The target is a hydrogenase expression/formation protein from Gammaproteobacteria.

Target sequence: MPSTLIRLMIEQQDYPVVDTTTLDDFLQAQPHSVLFFTGDPKKYPESDDVAVILPELAAHFAGRFRVAVVAREAEEALQQRFPFSSWPALVFLRGEHYLGAITRVQNWSDYLGEIERLLGAEALHLRGVGIPVIATGVVQG

Starting nanobody, numbered sequentially along the chain: QVQLVETGGGLVQPGGSLRLSCTASGFTYVIEAMTWYRQAPGKQRELVAVIRFGRGFENYTDSVRGRFTISRDNTKNMVYLQMNSLKPEDTAVYYCNVIYSPSWGQGTQVTVSS

In silico complex, binder last:
Amino acid sequence: MPSTLIRLMIEQQDYPVVDTTTLDDFLQAQPHSVLFFTGDPKKYPESDDVAVILPELAAHFAGRFRVAVVAREAEEALQQRFPFSSWPALVFLRGEHYLGAITRVQNWSDYLGEIERLLGAEALHLRGVGIPVIATGVVQG
Amino acid sequence: QVQLVETGGGLVQPGGSLRLSCTASGFTYVIEAMTWYRQAPGKQRELVAVIRFGRGFENYTDSVRGRFTISRDNTKNMVYLQMNSLKPEDTAVYYCNVIYSPSWGQGTQVTVSS
């Protein structure tokens, strides 16, 4: 079950909850997307901390990305598609292309720097090398 | 009818202190977190601090970390921002909000000037 705080975030922000069958339609509706992988908030209490910060990040970036929450039952499958090493995670995408992830709760200024870098990451639309996978736990750059 | 009321602003000299207060009323759900923002003339509103109720998680922008403290009164529906070592750069209208609320109060003016 989602925590009370994550439920409130989803309801008040009207964030879609996506699974393996609905994800691609969501990704194609805007150029940049952020997927929130909460995990089990009882196991990963930082998931609620990220839920507090995420809408503020979205507002700060003024619609430069749309947020969706990953349905708990889809998390394992989608983690295979967009690998990351720690929970919770914010996965950043341009269309269907994986830009990278921010895992665990971060300080506000670190979020701003990382998000700006990820949203500006042009190089990683595959400049002719087969290195599209950002290895779990590896920060590109 | 959600209401956010900020108080405690004023004129203070550099190095001084102020304590802002925020009252939130009219919410139909348990408040899980509250935030402080500020907006200086000609600038965008920026996050200052956030506090989660219950877990004790707090987060601050770097410009105020170590100088400002967000806190709450468990016996009242109030949140505070203790501002120490104030600088002219802290001059702004300060707003509080309840997490996930689109409603805003009028804010309270803080002016740091010699």
């Amino acid at each position: 079950m989602p925590s009370t705080l994550i439920r409130l975030m989803i309801e008040q922000q009207d964030y879609p909850v996506v699974d393996t069958t609905t994800l691609d339609d969501f990704l194609q509706a805007q150029p940049h997307s952020v997927l929130f992988f909460t995990g089990d908030p009882k196991k990963y209490p930082e998931s609620d901390d990220v839920a507090v910060i995420l809408p503020e990040l979205a507002a700060h970036f003024a619609g430069r990305f749309r947020v969706a929450v990953v349905a708990r039952e889809a998390e394992e499958a989608l983690q295979q598609r967009f690998p990351f090493s720690s929970w919770p995670a914010l996965v950043f995408l341009r269309g269907e292309h994986y830009l990278g992830a921010i895992t665990r709760v971060q300080n506000w200024s670190d979020y701003l720097g990382e998000i700006e870098r990820l949203l500006g990451a042009e190089a990683l639309h595959l400049r002719g090398v087969g290195i599209p996978v950002i290895a779990t736990g590896v920060v590109q750059g | 009818q959600v209401q956010l009321v900020e108080t405690g602003g004023g004129l203070v000299q550099p190095g001084g202190s102020l304590r802002l207060s925020c009252t939130a009323s009219g919410f139909t759900y348990v408040i899980e977190a509250m935030t402080w923002y500020r907006q200086a003339p000609g600038k965008q509103r920026e996050l200052v601090a956030v506090i989660r109720f219950g877990r004790g998680f707090e987060n601050y922008t770097d410009s105020v970390r170590g100088r400002f403290t967000i806190s709450r009164d468990n016996t009242k529906n109030m949140v505070y921002l203790q501002m120490n070592s104030l600088k002219p750069e802290d001059t702004a209208v300060y707003y509080c909000n309840v997490i996930y609320s689109p409603s805003w109060g009028q804010g309270t003016q803080v002016t740091v000037s010699s």

All structures and binding outcomes here are computed from models of the target and binder together, not measured.

The first variant swaps T to E at position 35, in the binder's CDR1, and it is predicted to bind far less strongly than the starting design. T35 only grazes the target's E56, and with glutamate in its place the model finds no reliable binding arrangement. A likely reason is that the swap brings a longer, negatively charged side chain up to a carboxylate that repels it.

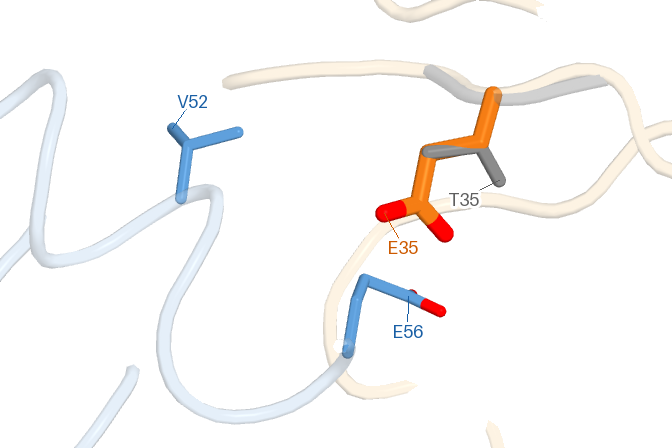
T to E at position 35, overlaid on the earlier design's pose near target V52 and E56, with the old side chain gray, the new one orange and target residues blue. Throughout, dashed lines are the polar contacts of just the one model drawn; only those that persist from model to model count as bonds in the text.

Swapping V to E at position 50, in CDR2, is expected to cost a great deal of affinity. The binder's V50 lies at the edge of contact with the target's V52 and I53, and the variant cannot be placed on the target with confidence. Burying a charge against hydrophobic side chains means stripping away its water with nothing in return, which probably explains the loss.

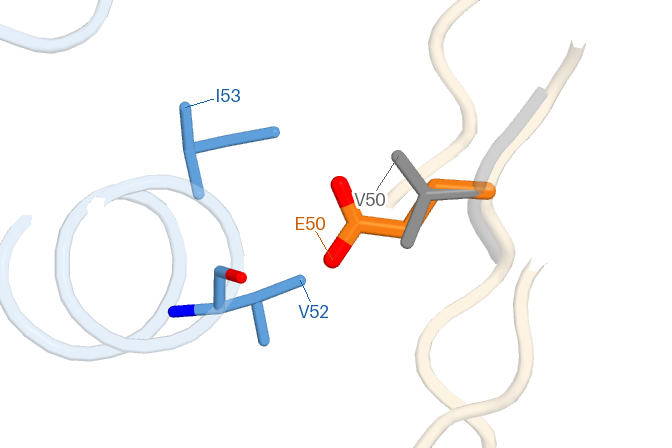
V to E at position 50, overlaid on the earlier design's pose beside target V52 and I53.

Against the starting design, the variant with Y to F at position 29 roughly ties on predicted affinity. In CDR1, Y29 rests against the target's L8, whereas F29 makes no consistent contact. Elsewhere, binder R52 and Y100 lose touch with target L5, while binder L47, V50 and N59 pick up target E56, V52 and I53, respectively. These changes may offset one another, and Y29 stays.

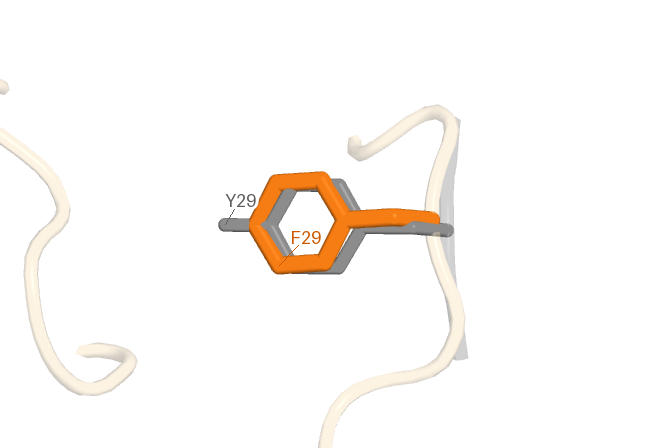
Y to F at position 29, with the old binder overlaid on the new pose and no target residue near enough to draw.

R to L at position 52, in CDR2, makes for an essentially unchanged binder in the predictions. The binder's R52 touches target L5, D48, D49 and V52 and forms salt bridges with the aspartates. Leucine gives up the bridges and L5 but keeps the other neighbors. Binder E32 and N59 gain target T4 and I53, while binder R55 loses its packing against D49. The tie suggests that the bridges from this position bring little net benefit, though R52 remains in the design.

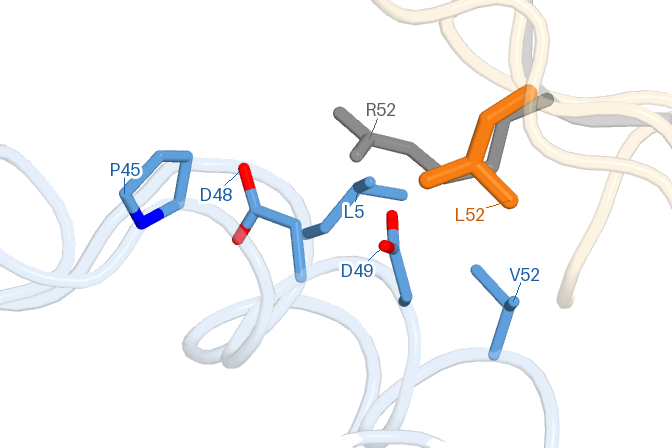
R to L at position 52, among target L5, P45, D48, D49 and V52.

Here is the takeaway for A to T at position 33: predicted binding deteriorates sharply. This CDR1 alanine sits against the target's V52, and the threonine variant has no dependable docked structure. The space probably suits a methyl group and cannot easily take a branched, partly polar side chain.

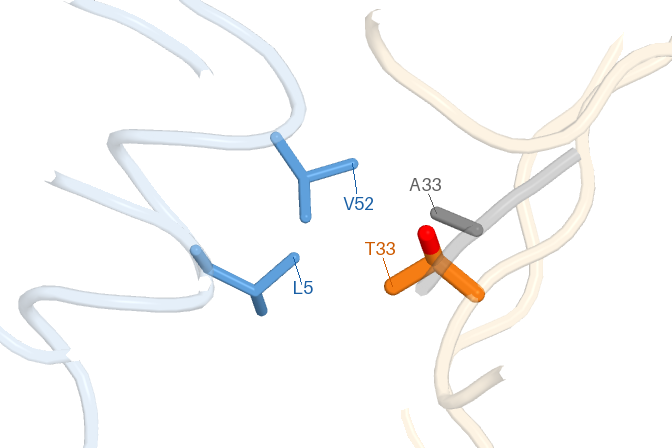
A to T at position 33, next to target L5 and V52.

With I to A at position 99, in CDR3, the variant is predicted to bind more strongly than the starting design. I99 leans on the target's V52, while the alanine has no persistent contact in this model, and the framework residue L47 now reaches target E56. The contacts alone do not explain the gain, though removing bulk may let the surrounding surfaces settle together. This becomes the best design so far, and A99 is carried forward.

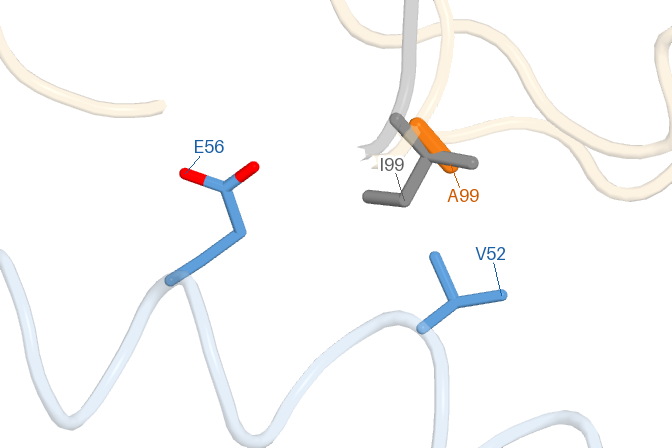
I to A at position 99, near target V52 and E56.

The variant with R to Y at position 55, in CDR2, is expected to lose much of its affinity. R55 lies against the target's P45 and D49 and forms a salt bridge with D49. With tyrosine, the model no longer settles on a trustworthy complex. A neutral, rigid ring cannot replace that charge pairing, so this arginine appears to matter more than the one at binder position 52.

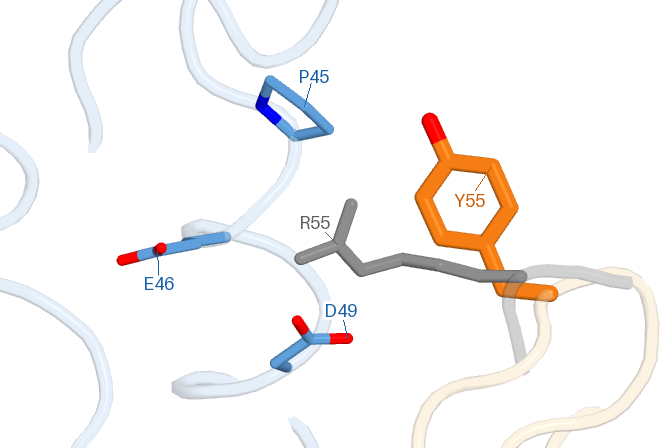
R to Y at position 55, by target P45, E46 and D49.

Against the best design so far, F to G at position 57 loses heavily on computed affinity. This CDR2 phenylalanine spans the target's helical D49 and loop residue V105, and the glycine variant yields no convincing placement. Removing the ring presumably leaves a gap between the proteins, and glycine may also loosen the binder's loop.

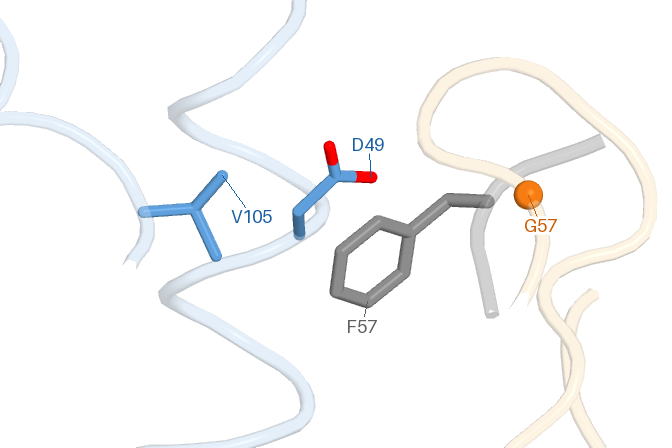
F to G at position 57, overlaid on the earlier design's pose with target D49 and V105.

R to M at position 52 makes for a worse binder, according to the prediction. In the best design so far, R52 touches target D48 and forms a salt bridge with D49. Methionine contacts D48, D49 and V52 without any charge pairing, and binder R55 loses its packing against D49. Leucine made much the same contacts and tied, although before the swap at position 99, so the lost bridge is an incomplete explanation. The long, flexible methionine may simply fit less well.

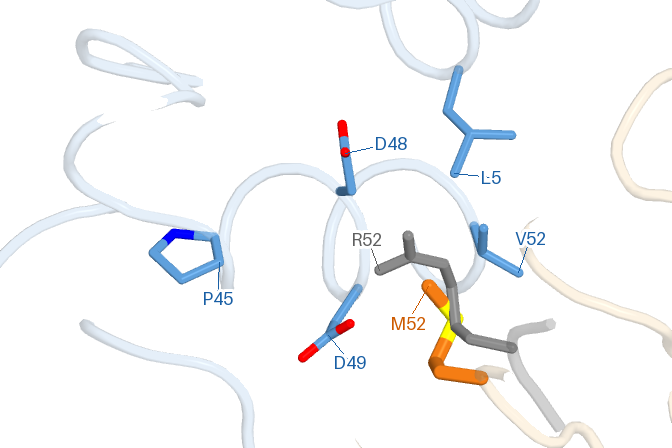
R to M at position 52, among target L5, P45, D48, D49 and V52.

For Y to I at position 100, in CDR3, the takeaway is that modeled binding deteriorates greatly. Y100 covers the target's L8, M9, Q12 and P55 and hydrogen bonds to the backbone of A51. Isoleucine keeps Q12 and P55 and makes a backbone hydrogen bond with Q12, but lets go of L8, M9 and A51. Binder R52 gains packing against target D49, while binder R65 leaves target N107. The shorter, branched side chain seems unable to cover this largely hydrophobic patch as a ring does.

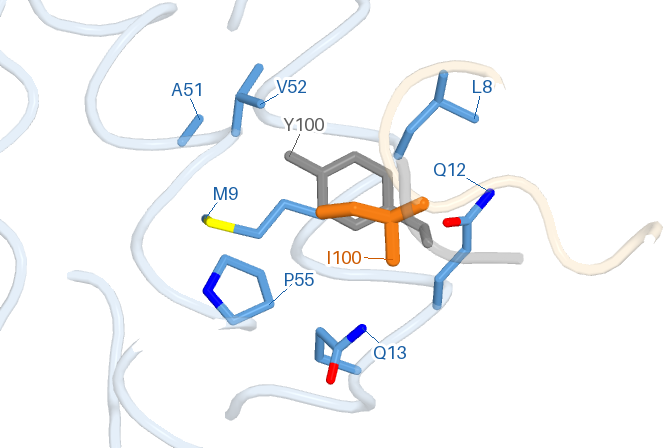
Y to I at position 100, with target L8, M9, Q12, A51, V52 and P55 around it.

The variant with F to E at position 57 is predicted to bind far less strongly than the best design so far. The ring's contacts with target D49 and V105 give way to a complex the model cannot place reliably. As with glycine, the aromatic surface is gone, and glutamate probably adds repulsion from D49 while offering little to the nonpolar V105.

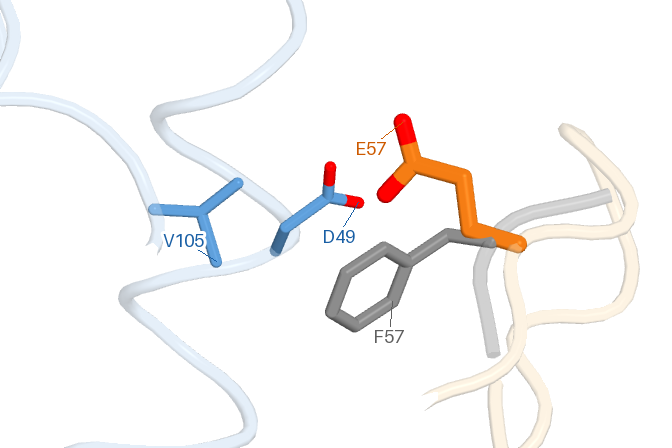
F to E at position 57, overlaid on the earlier design's pose with target D49 and V105.

Swapping Y to F at position 100 is expected to gain affinity for the target. Without the hydroxyl, the hydrogen bond to the backbone of target A51 disappears, but the ring keeps L8, M9, Q12 and P55 and adds L5. Binder T61 also gains target W108, while binder R65 loses target N107. Taken with the isoleucine result, this suggests that the patch rewards a broad nonpolar ring, and that the hydrogen bond did not repay the cost of burying a hydroxyl. F100 joins A99 in the best design so far.

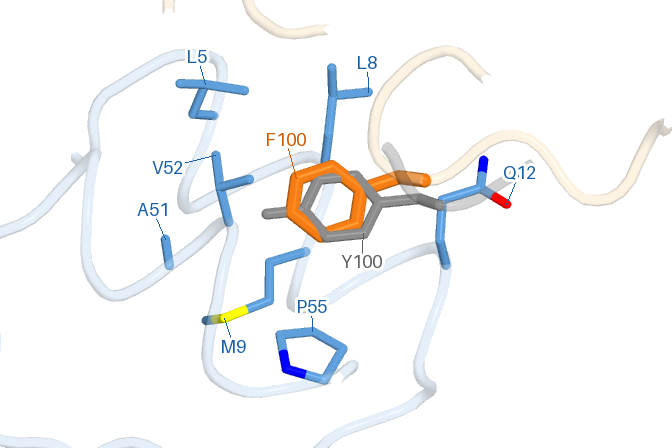
Y to F at position 100, amid target L5, L8, M9, Q12, A51, V52 and P55.

Against that design, F to Y at position 57 about ties on predicted affinity. Tyrosine meets target D49 and V105 just as phenylalanine does, and binder R52 picks up packing against D49. Alongside the glycine and glutamate variants, this points to the ring as the important feature, with a hydroxyl tolerated but unrewarded. F57 stays.

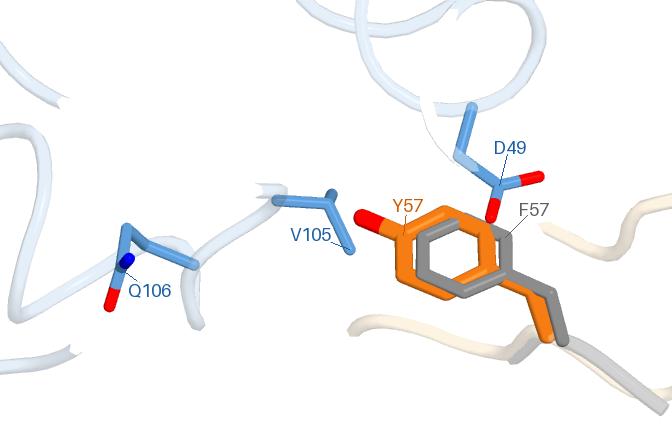
F to Y at position 57, beside target D49, V105 and Q106.

R to T at position 52 makes for a much better binder in the model. The arginine here touches target L5 and D48 and forms a salt bridge with D49. Threonine instead hydrogen bonds to D49 and nestles against both D49 and the target's V52. Binder A33 now reaches target L5, and binder R55 reaches target E46. Leucine and methionine also touched the target's V52 without improving the prediction, so the advantage plausibly comes from compact size combined with a hydroxyl for the aspartate. T52 is carried forward with A99 and F100.

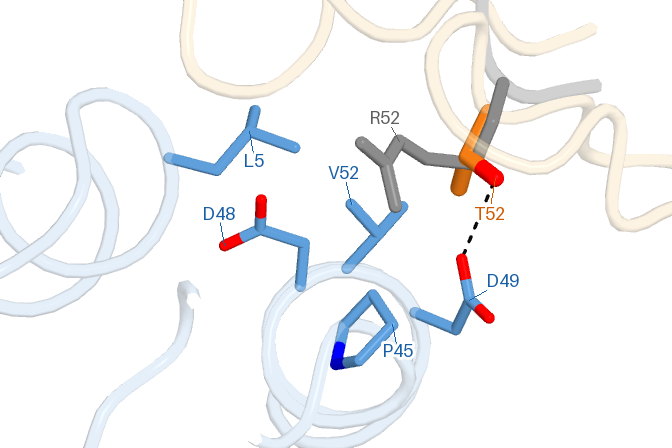
R to T at position 52, among target L5, P45, D48, D49 and V52.

The takeaway for A to D at position 33 is that computed binding falls steeply. A33 now fits against both L5 and V52 of the target, and with aspartate no credible bound structure emerges. Like threonine, aspartate is larger and more polar than this hydrophobic spot seems to allow, and its charge may also clash with the nearby target D48.

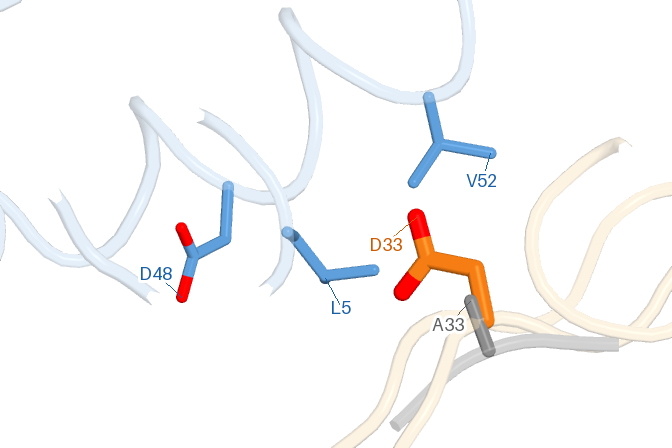
A to D at position 33, overlaid on the earlier design's pose near target L5, D48 and V52.

With E to F at position 32, in CDR1, the variant is predicted to bind far less strongly than the best design so far. E32 touches target L5 and lies near the similarly charged D48, so removing its charge could look helpful. However, the binder moves to a different position, with F32 against target V52, I53, E56 and W108. Binder A33 loses target L5, binder V50 loses I53, and binder R55 loses E46. The ring's new contacts apparently do not make up for the disrupted fit.

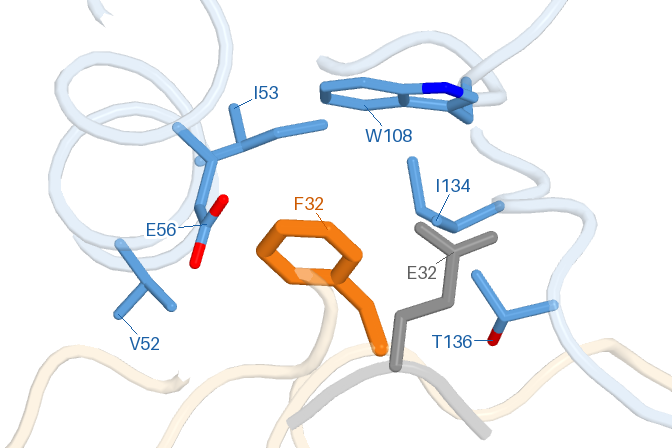
E to F at position 32, with the old binder overlaid on the new pose near target V52, I53, E56 and W108.

The best design overall carries R to T at position 52, I to A at position 99 and Y to F at position 100. It has a confidently modeled interface and is predicted to bind far better than the starting nanobody.

Final sequence: QVQLVETGGGLVQPGGSLRLSCTASGFTYVIEAMTWYRQAPGKQRELVAVITFGRGFENYTDSVRGRFTISRDNTKNMVYLQMNSLKPEDTAVYYCNVAFSPSWGQGTQVTVSS

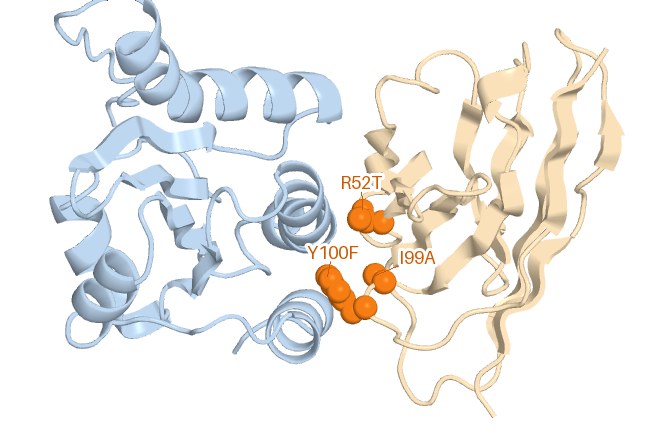
The whole final complex, with the target pale blue, the binder pale orange and the side chains that differ from the start as orange spheres.

The predictions favor a binder that covers this target's hydrophobic helical surface with aromatic rings and keeps side chains small around the target's V52. At binder position 100, phenylalanine does best of those tried, covering target L5, L8, M9, Q12, V52 and P55. Position 57 wants a ring, F or Y, across target D49 and V105. Alanine is favored at positions 33 and 99, both of which touch the target's V52 in the final model, and valine suits position 50 beside target V52 and I53.

At the target's acidic D49, the models prefer a short hydrogen-bonding threonine at binder position 52 and a salt-bridging arginine at position 55. Binder Y37 hydrogen bonds to target E56, and binder L47, N59, T61 and D62 line the target's stretch from Q106 to S109, though no swap tests these residues. The predictions argue against acidic side chains at binder positions 33, 35, 50 and 57, extra bulk at 33, methionine at 52, tyrosine at 55, phenylalanine at 32, and removing the ring at 57 or 100.